# A minibinder against the copper chaperone PCu(A)C

We start with an 86-residue minibinder, five strands and a helix, lying against the strands and loops of its target, the copper chaperone PCu(A)C from Neomicrococcus.

The target sequence, possibly one domain of the protein: MALALSGCSAGSGGTNTQPASNASTSSSSSTSSTAAARLSVKDPWIKAVSSGMTAGFGIISNTTDQPLQVVAASSEVAAEIQLHETTAGSGGTMTMREVDGGFTIPAQGDLVLAPGANHLMFMGVKSALNAGDDITITLTFADGSTFTYTAPVKDFAGANENYEH

The starting binder: SIQVLFIADKKNNQYLLMVPYVDDDGKDYQITLNYEGDGRGSFDIDGKTIEFVSDDKISKDMTEEEIVKILKKAEKEALKYYKENR

A model of the two together, with the target as the first chain:
């Protein structure tokens, strides 16, 4: 077996501006002010990566008396975001796979996105996501509403690292 | 938690292994290893990237167990290189 290793680059962070300029075709202005006003996110973050696939995490709290069903997620930094769960895999490895029907955020409860649990899987990341970058994530719910939040990119998380704010 | 996590995008023949790592000083890391079916990949740790090319190709008829074995081998070799060159 031959493994050719190239030198690493310090994440030079030269992508301070992300062009998301051509996606503003929504004329309905169905802004999710009601959903945004009723959800909050605690300790969101995305694992730093040079390209390819990575995962996003956080705790999304629903203080309303109605459950919400997340059916999609999107961000300009990825070609696609999939909603994944963790299952037992081969040889002590956990396998993450897409969940049919998405995630439920219970009424008066939390959706926990954490390593080894549910998460957002970022697919087709073409530009490096460097620690300290801020990434906008939009969740879409079954009722058509949306919730948008910002997550910092981090090199590590330890799922338990200071989730209190 | 100390868990190795595996994700397959079989449609695009692309794979991810996420590996927790604790160095000799007790510092925690989350390694990502992105691996393409033609053997190209990247190993990301602590803001550093090691790009590699492996002879181990992944065909669409391989089992999850076979694929995970290939990824773990590549992660181990890249981690060794990282430790020797940090």
């Amino acid at each position: 077996m031959a493994l050719a290793l190239s030198g690493c680059s310090a994440g030079s962070g030269g992508t301070n501006t992300q062009p998301a300029s051509n996606a503003s075709t929504s004329s309905s202005s169905s802004t999710s002010s009601t959903a945004a006003a009723r959800l909050s996110v605690k300790d969101p973050w995305i694992k730093a990566v040079s390209s390819g696939m990575t995962a996003g995490f956080g705790i999304i709290s629903n203080t309303t008396d109605q459950p919400l069903q997340v059916v999609a997620a999107s961000s300009e930094v990825a070609a696609e975001i999939q909603l994944h769960e963790t299952t037992a895999g081969s040889g002590g490895t956990m396998t993450m796979r897409e969940v049919d029907g998405g995630f439920t955020i219970p009424a008066q409860g939390d959706l926990v996105l954490a390593p080894g649990a549910n998460h957002l899987m970022f697919m087709g990341v073409k530009s490096a996501l460097n620690a300290g970058d801020d990434i906008t994530i939009t969740l879409t719910f079954a009722d058509g509403s949306t919730f948008t939040y910002t997550a910092p990119v981090k090199d590590f998380a330890g799922a338990n690292e200071n989730y209190e704010h | 938690s100390i868990q190795v996590l595996f994700i397959a995008d079989k449609k695009n023949n692309q794979y991810l292994l996420m590996v927790p790592y604790v160095d000799d000083d007790g510092k925690d890391y989350q390694i990502t290893l992105n691996y393409e079916g033609d053997g190209r990949g990247s190993f990301d740790i602590d803001g550093k990237t090691i790009e590699f090319v492996s002879d181990d190709k992944i065909s669409k008829d391989m089992t999850e167990e076979e694929i995970v074995k290939i990824l773990k081998k590549a992660e181990k070799e890249a981690l060794k290189y990282y430790k020797e060159n940090r």

Binder V4 and F6 pair backbone to backbone with the target strand carrying M94 and M96. Alongside, binder L5, I7 and L16 cover a patch rich in target methionines. Binder Q30 rests on target K47 and F156, while binder N34 and D44 hydrogen-bond to the target's S50–M53 turn.

All structures and effects on binding here are computed, not measured, and may be mistaken. Each mutant is made from the best binder so far, the incumbent, and compared with it.

## N34A and D44Y

With N34A and D44Y, predicted affinity decreases sharply. In the incumbent, N34 hydrogen-bonds to the backbone of target S51 and M53, and D44 to both the backbone and side chain of target S50. Alanine's side chain cannot make such bonds, and tyrosine is much longer than aspartate. Either could disturb the turn, but the mutant has no reliable placement to inspect.

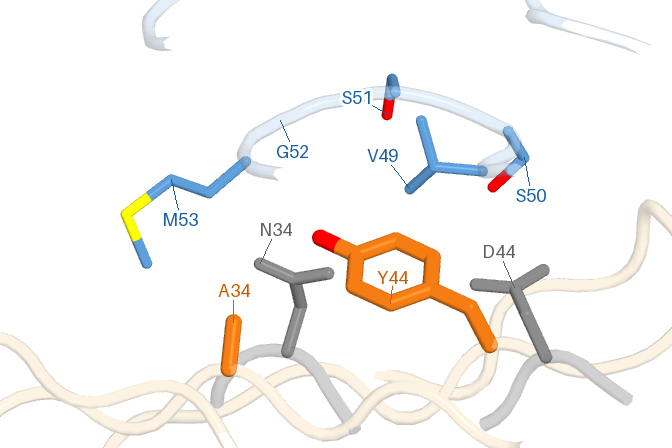
Binder N34A and D44Y beside target V49 through M53, with old side chains gray, new ones orange and target residues blue. The close-ups each come from a single predicted structure, whose polar contacts are dashed; only those that persist from model to model count as bonds in the text.

## I2P and Q14R

The pair I2P and Q14R is predicted to be neutral. Binder position 2 has no lasting target contact before or after, and position 14 only grazes target M53 either way. The interface hardly changes, and we keep the incumbent.

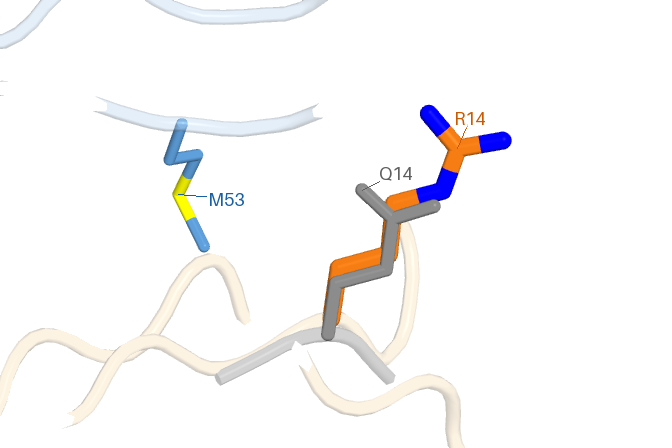
Binder Q14R near target M53.

## D44L and G47N

Predicted affinity is much lower for D44L with G47N. Leucine cannot replace aspartate's hydrogen bonds to target S50. Binder G47 bonds through its backbone to target D155, and its loop may need glycine's flexibility. Both explanations are inferences, since the mutant's position on the target is uncertain.

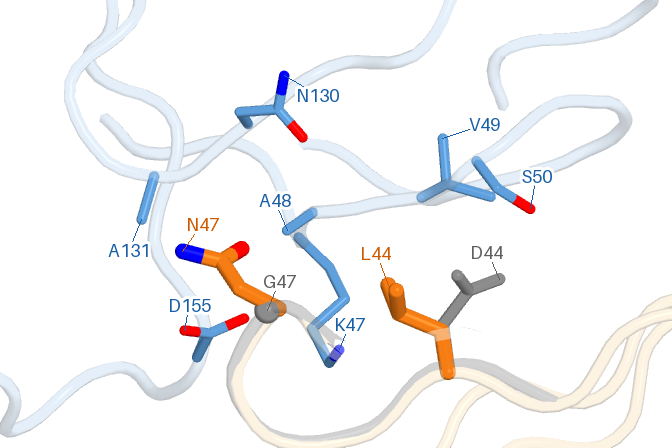
Binder D44L and G47N with target V49, S50, D155 and their neighbours.

## F6Y and D44N

Combining F6Y and D44N is predicted to be strongly deleterious. Binder Y6 keeps the backbone pairing with target M94 and M96, and adds contact with target T95. Binder N44, however, loses the hydrogen bonds to target S50 and the packing against target V49. Asparagine is nearly aspartate's size, so this suggests that the carboxylate matters, although the mutations are not separated.

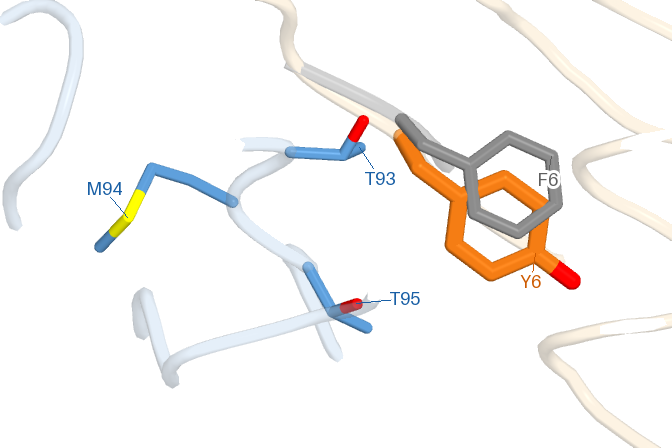
Binder F6Y alongside target T93, M94 and T95.

## L5M and E64N

The L5M, E64N mutant is inferior by the score. Binder M5 still touches target M96 and P115 but leaves M94. On the binder's helix, E64 hydrogen-bonds to target T95, whereas the shorter N64 makes no persistent contact, perhaps for lack of reach. Either mutation could contribute.

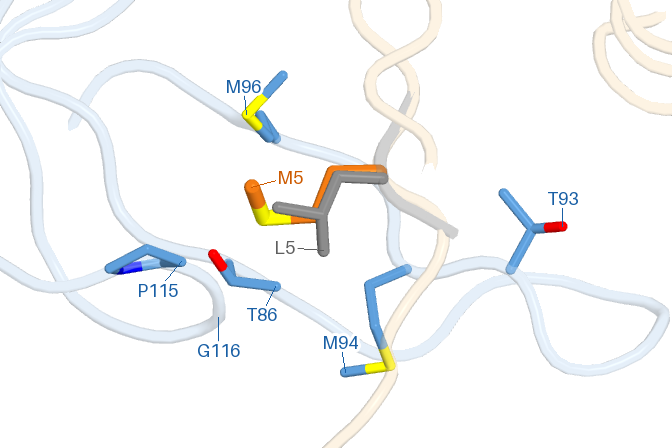
Binder L5M among target residues including M94, M96 and P115.

## D44Y and K48I

Pair D44Y with K48I, and predicted affinity decreases steeply. No trustworthy complex emerges. Because binder K48 has no regular contact with the target, suspicion falls again on removing the aspartate that holds target S50.

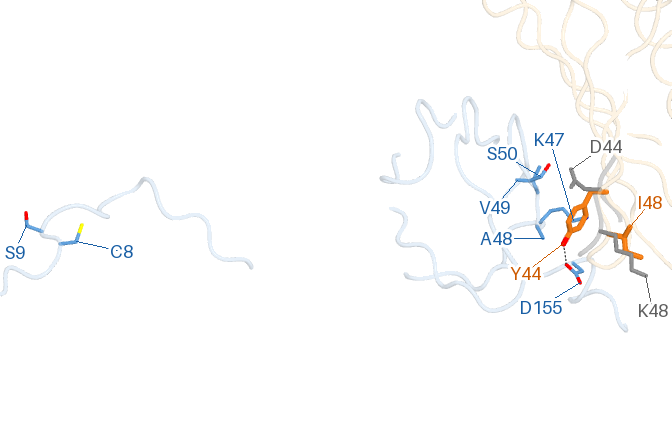
Binder D44Y and K48I with target residues including V49, S50 and D155.

## T49E and V53F

Together, T49E and V53F give a far lower predicted affinity. Binder T49 leans on target S50, so a glutamate there might crowd or repel binder D44, which engages the same serine. Binder V53 is outside the interface, though a ring could strain the fold. The modelled complex is too uncertain to decide.

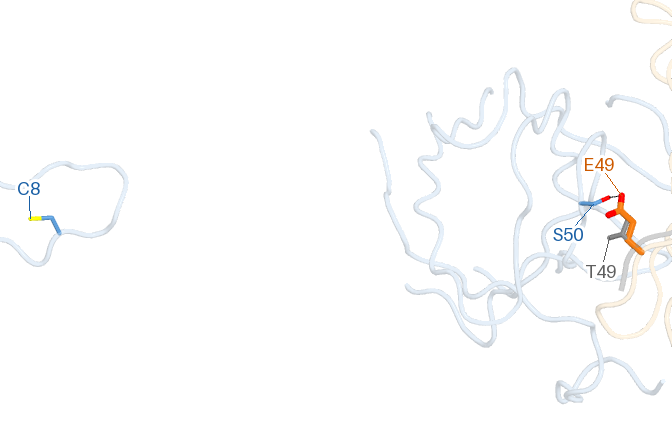
Binder T49E with target C8 and S50.

## Q14I and L16F

The mutant carrying Q14I and L16F is far inferior by the score. Yet it mostly gains contacts: binder I14 settles against target M53, and binder F16 adds target T54 while keeping M53 and M121. Elsewhere, binder I7 reaches target H84, binder N34 packs against target M53, and binder L5 loses target M94. These contacts do not explain so large a drop.

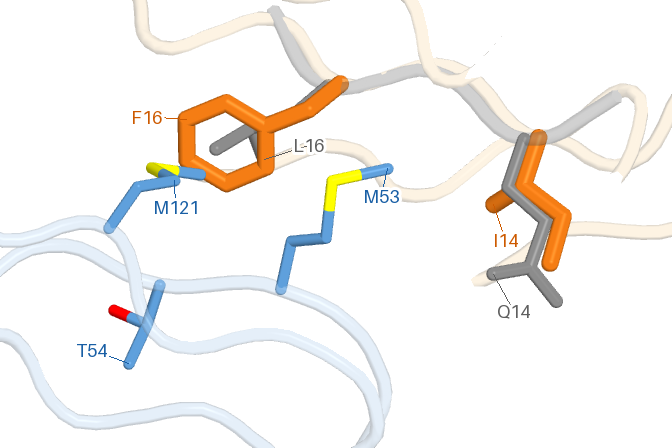
Binder Q14I and L16F beside target M53, T54 and M121.

## N34I and E64Q

N34I with E64Q is predicted to be highly deleterious. Isoleucine lacks the amide that bonds to the backbone of target S51 and M53, while glutamine could in principle still bond to target T95. That makes binder position 34 the likelier cause, though we have no dependable structure to check.

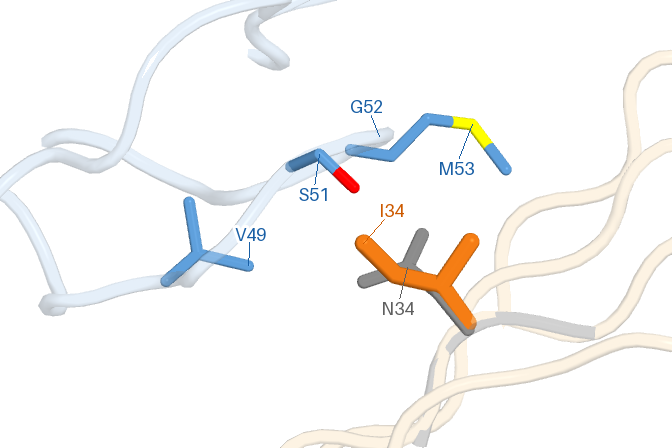
Binder N34I, overlaid on the incumbent's pose, with target V49, S51, G52 and M53.

## Q14M and V68R

Predicted affinity decreases greatly with Q14M and V68R. The original residues only brush target M53 and T93, respectively, and the mutant cannot be placed with confidence. A long, charged arginine may fit poorly at binder position 68, but the contacts leave the cause open.

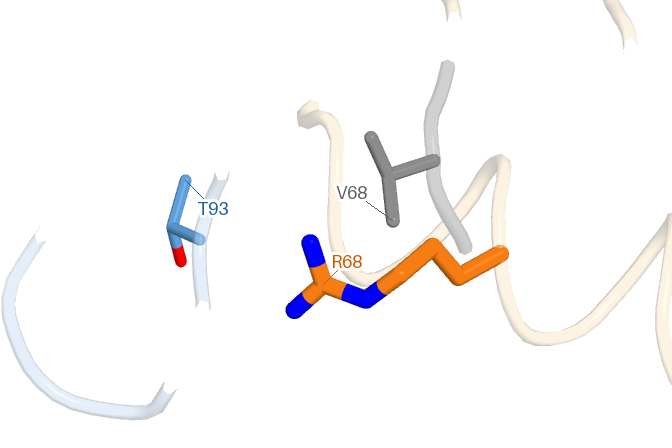
Binder V68R near target T93.

## N34A and V53E

For N34A with V53E, predicted affinity is much lower. The binding arrangement is unresolved, and binder V53 has no stable target contact to lose. As in the earlier mutants at binder position 34, the amide that holds the target's turn is gone, a plausible common cause.

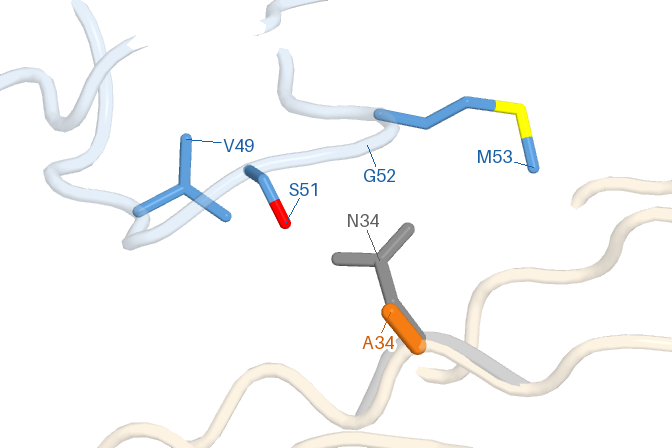
Binder N34A, superimposed on the incumbent's pose, with target V49, S51, G52 and M53.

## E51Y and S54L

By the score, E51Y with S54L is greatly inferior. Neither original residue consistently touches the target, and no convincing complex is found, so contacts offer no explanation. An indirect effect through the binder's fifth strand is possible. Our incumbent is still the starting design.

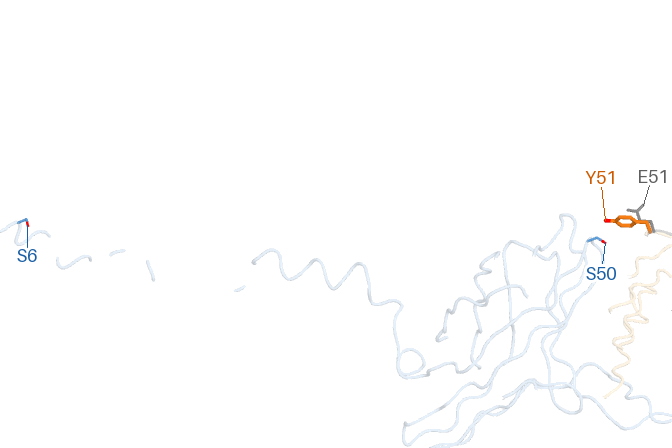
Binder E51Y with target S6 and S50.

## Q30F and L79F

With Q30F and L79F, predicted affinity increases sharply. Binder F30 keeps glutamine's backbone hydrogen bond to target K47 and its packing against target K47 and F156, then adds target W45, F57, P115 and A157. A phenyl ring plausibly suits this aromatic, largely nonpolar surface better than an amide does. Binder position 79, previously out of contact, now meets target H165. The contacts point toward F30, but neither mutation is tested alone, and both go into the new incumbent.

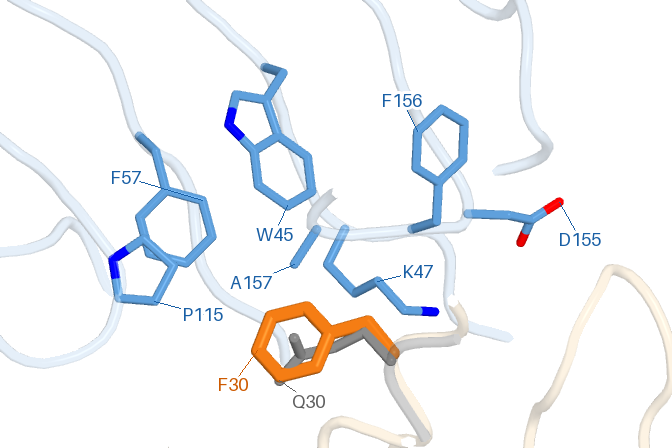
Binder Q30F among target residues including W45, K47, F57, P115 and F156.

## N34W and D44H

Adding N34W and D44H to this incumbent is predicted to be severely deleterious. Rings replace both short side chains that hydrogen-bond to the target's S50–M53 turn, and probably cannot reproduce their geometry. The mutant has no well-defined docking, and we retain N34 and D44.

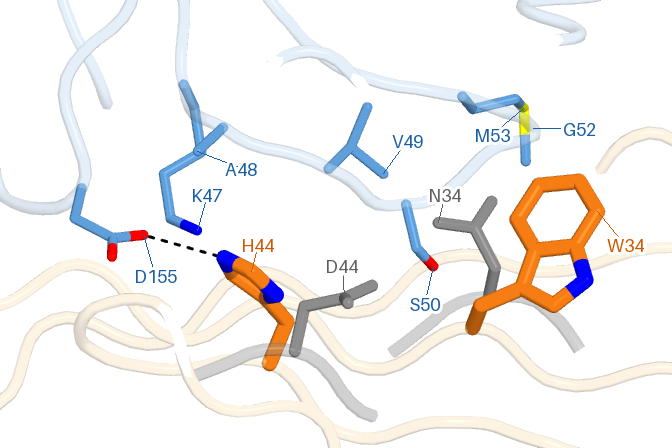
Binder N34W and D44H with target residues including V49, S50, G52 and M53.

## L5S and I7F

Predicted affinity is far higher with L5S and I7F. Binder F7 keeps isoleucine's contacts with target M96 and M121 and extends to target M53, H84 and M123. Flexible, sulfur-bearing methionines generally pack well around aromatic rings. Binder S5 gives up target M94 and P115, keeping only M96, and the binder shifts on the target. The smaller residue may make room for the larger, though we cannot divide the credit. Evidently the M94 contact that L5M also loses is dispensable here. This mutant becomes the incumbent.

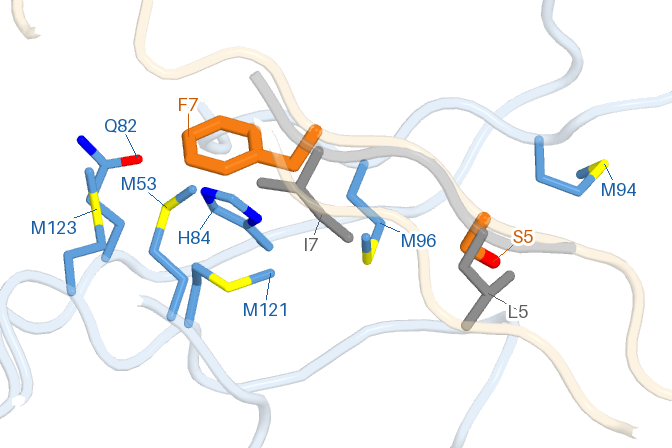
Binder L5S and I7F with target residues including M53, H84, M96, M121 and M123.

## The final design and what the target wants

The best design overall carries L5S, I7F, Q30F and L79F, with a confidently modelled interface and a predicted affinity far above the starting design's.

Its sequence: SIQVSFFADKKNNQYLLMVPYVDDDGKDYFITLNYEGDGRGSFDIDGKTIEFVSDDKISKDMTEEEIVKILKKAEKEAFKYYKENR

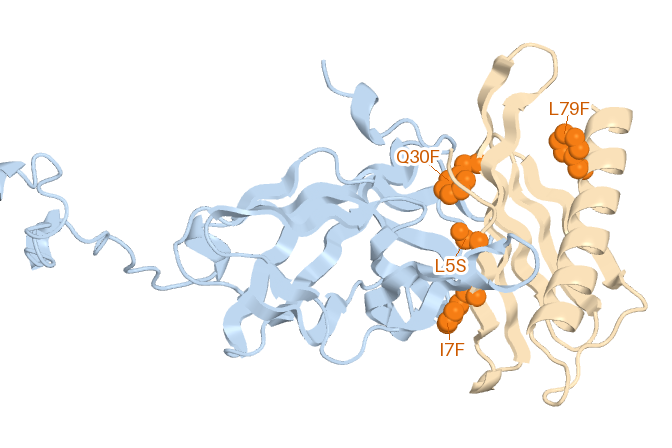
The whole final complex, with the target pale blue, the binder pale orange and side chains changed from the start as orange spheres.

The predictions favor aromatic side chains on two nonpolar patches: binder F7 among the target's methionines and H84, and binder F30 against target W45, K47, F57 and P115. Each arrives with a partner mutation. A small residue at binder position 5 suits F7, while the role of binder F79 is unclear, since its contact with target H165 is absent from the final complex.

Around those patches, the predictions favor keeping the backbone pairing of binder V4 and F6 with target M94 and M96, an asparagine at binder position 34, and an aspartate at 44. More tentatively, they favor binder E64 for reaching target T95.

Above all, they argue against disturbing the short polar residues at the target's S50–M53 turn. Every mutant replacing binder N34 or D44 has a much lower predicted affinity, even the one with the conservative D44N. Nor does bulk help everywhere, as the mutant containing L16F shows. The favored binder puts rings on those two patches and keeps its hydrogen bonds at the turn.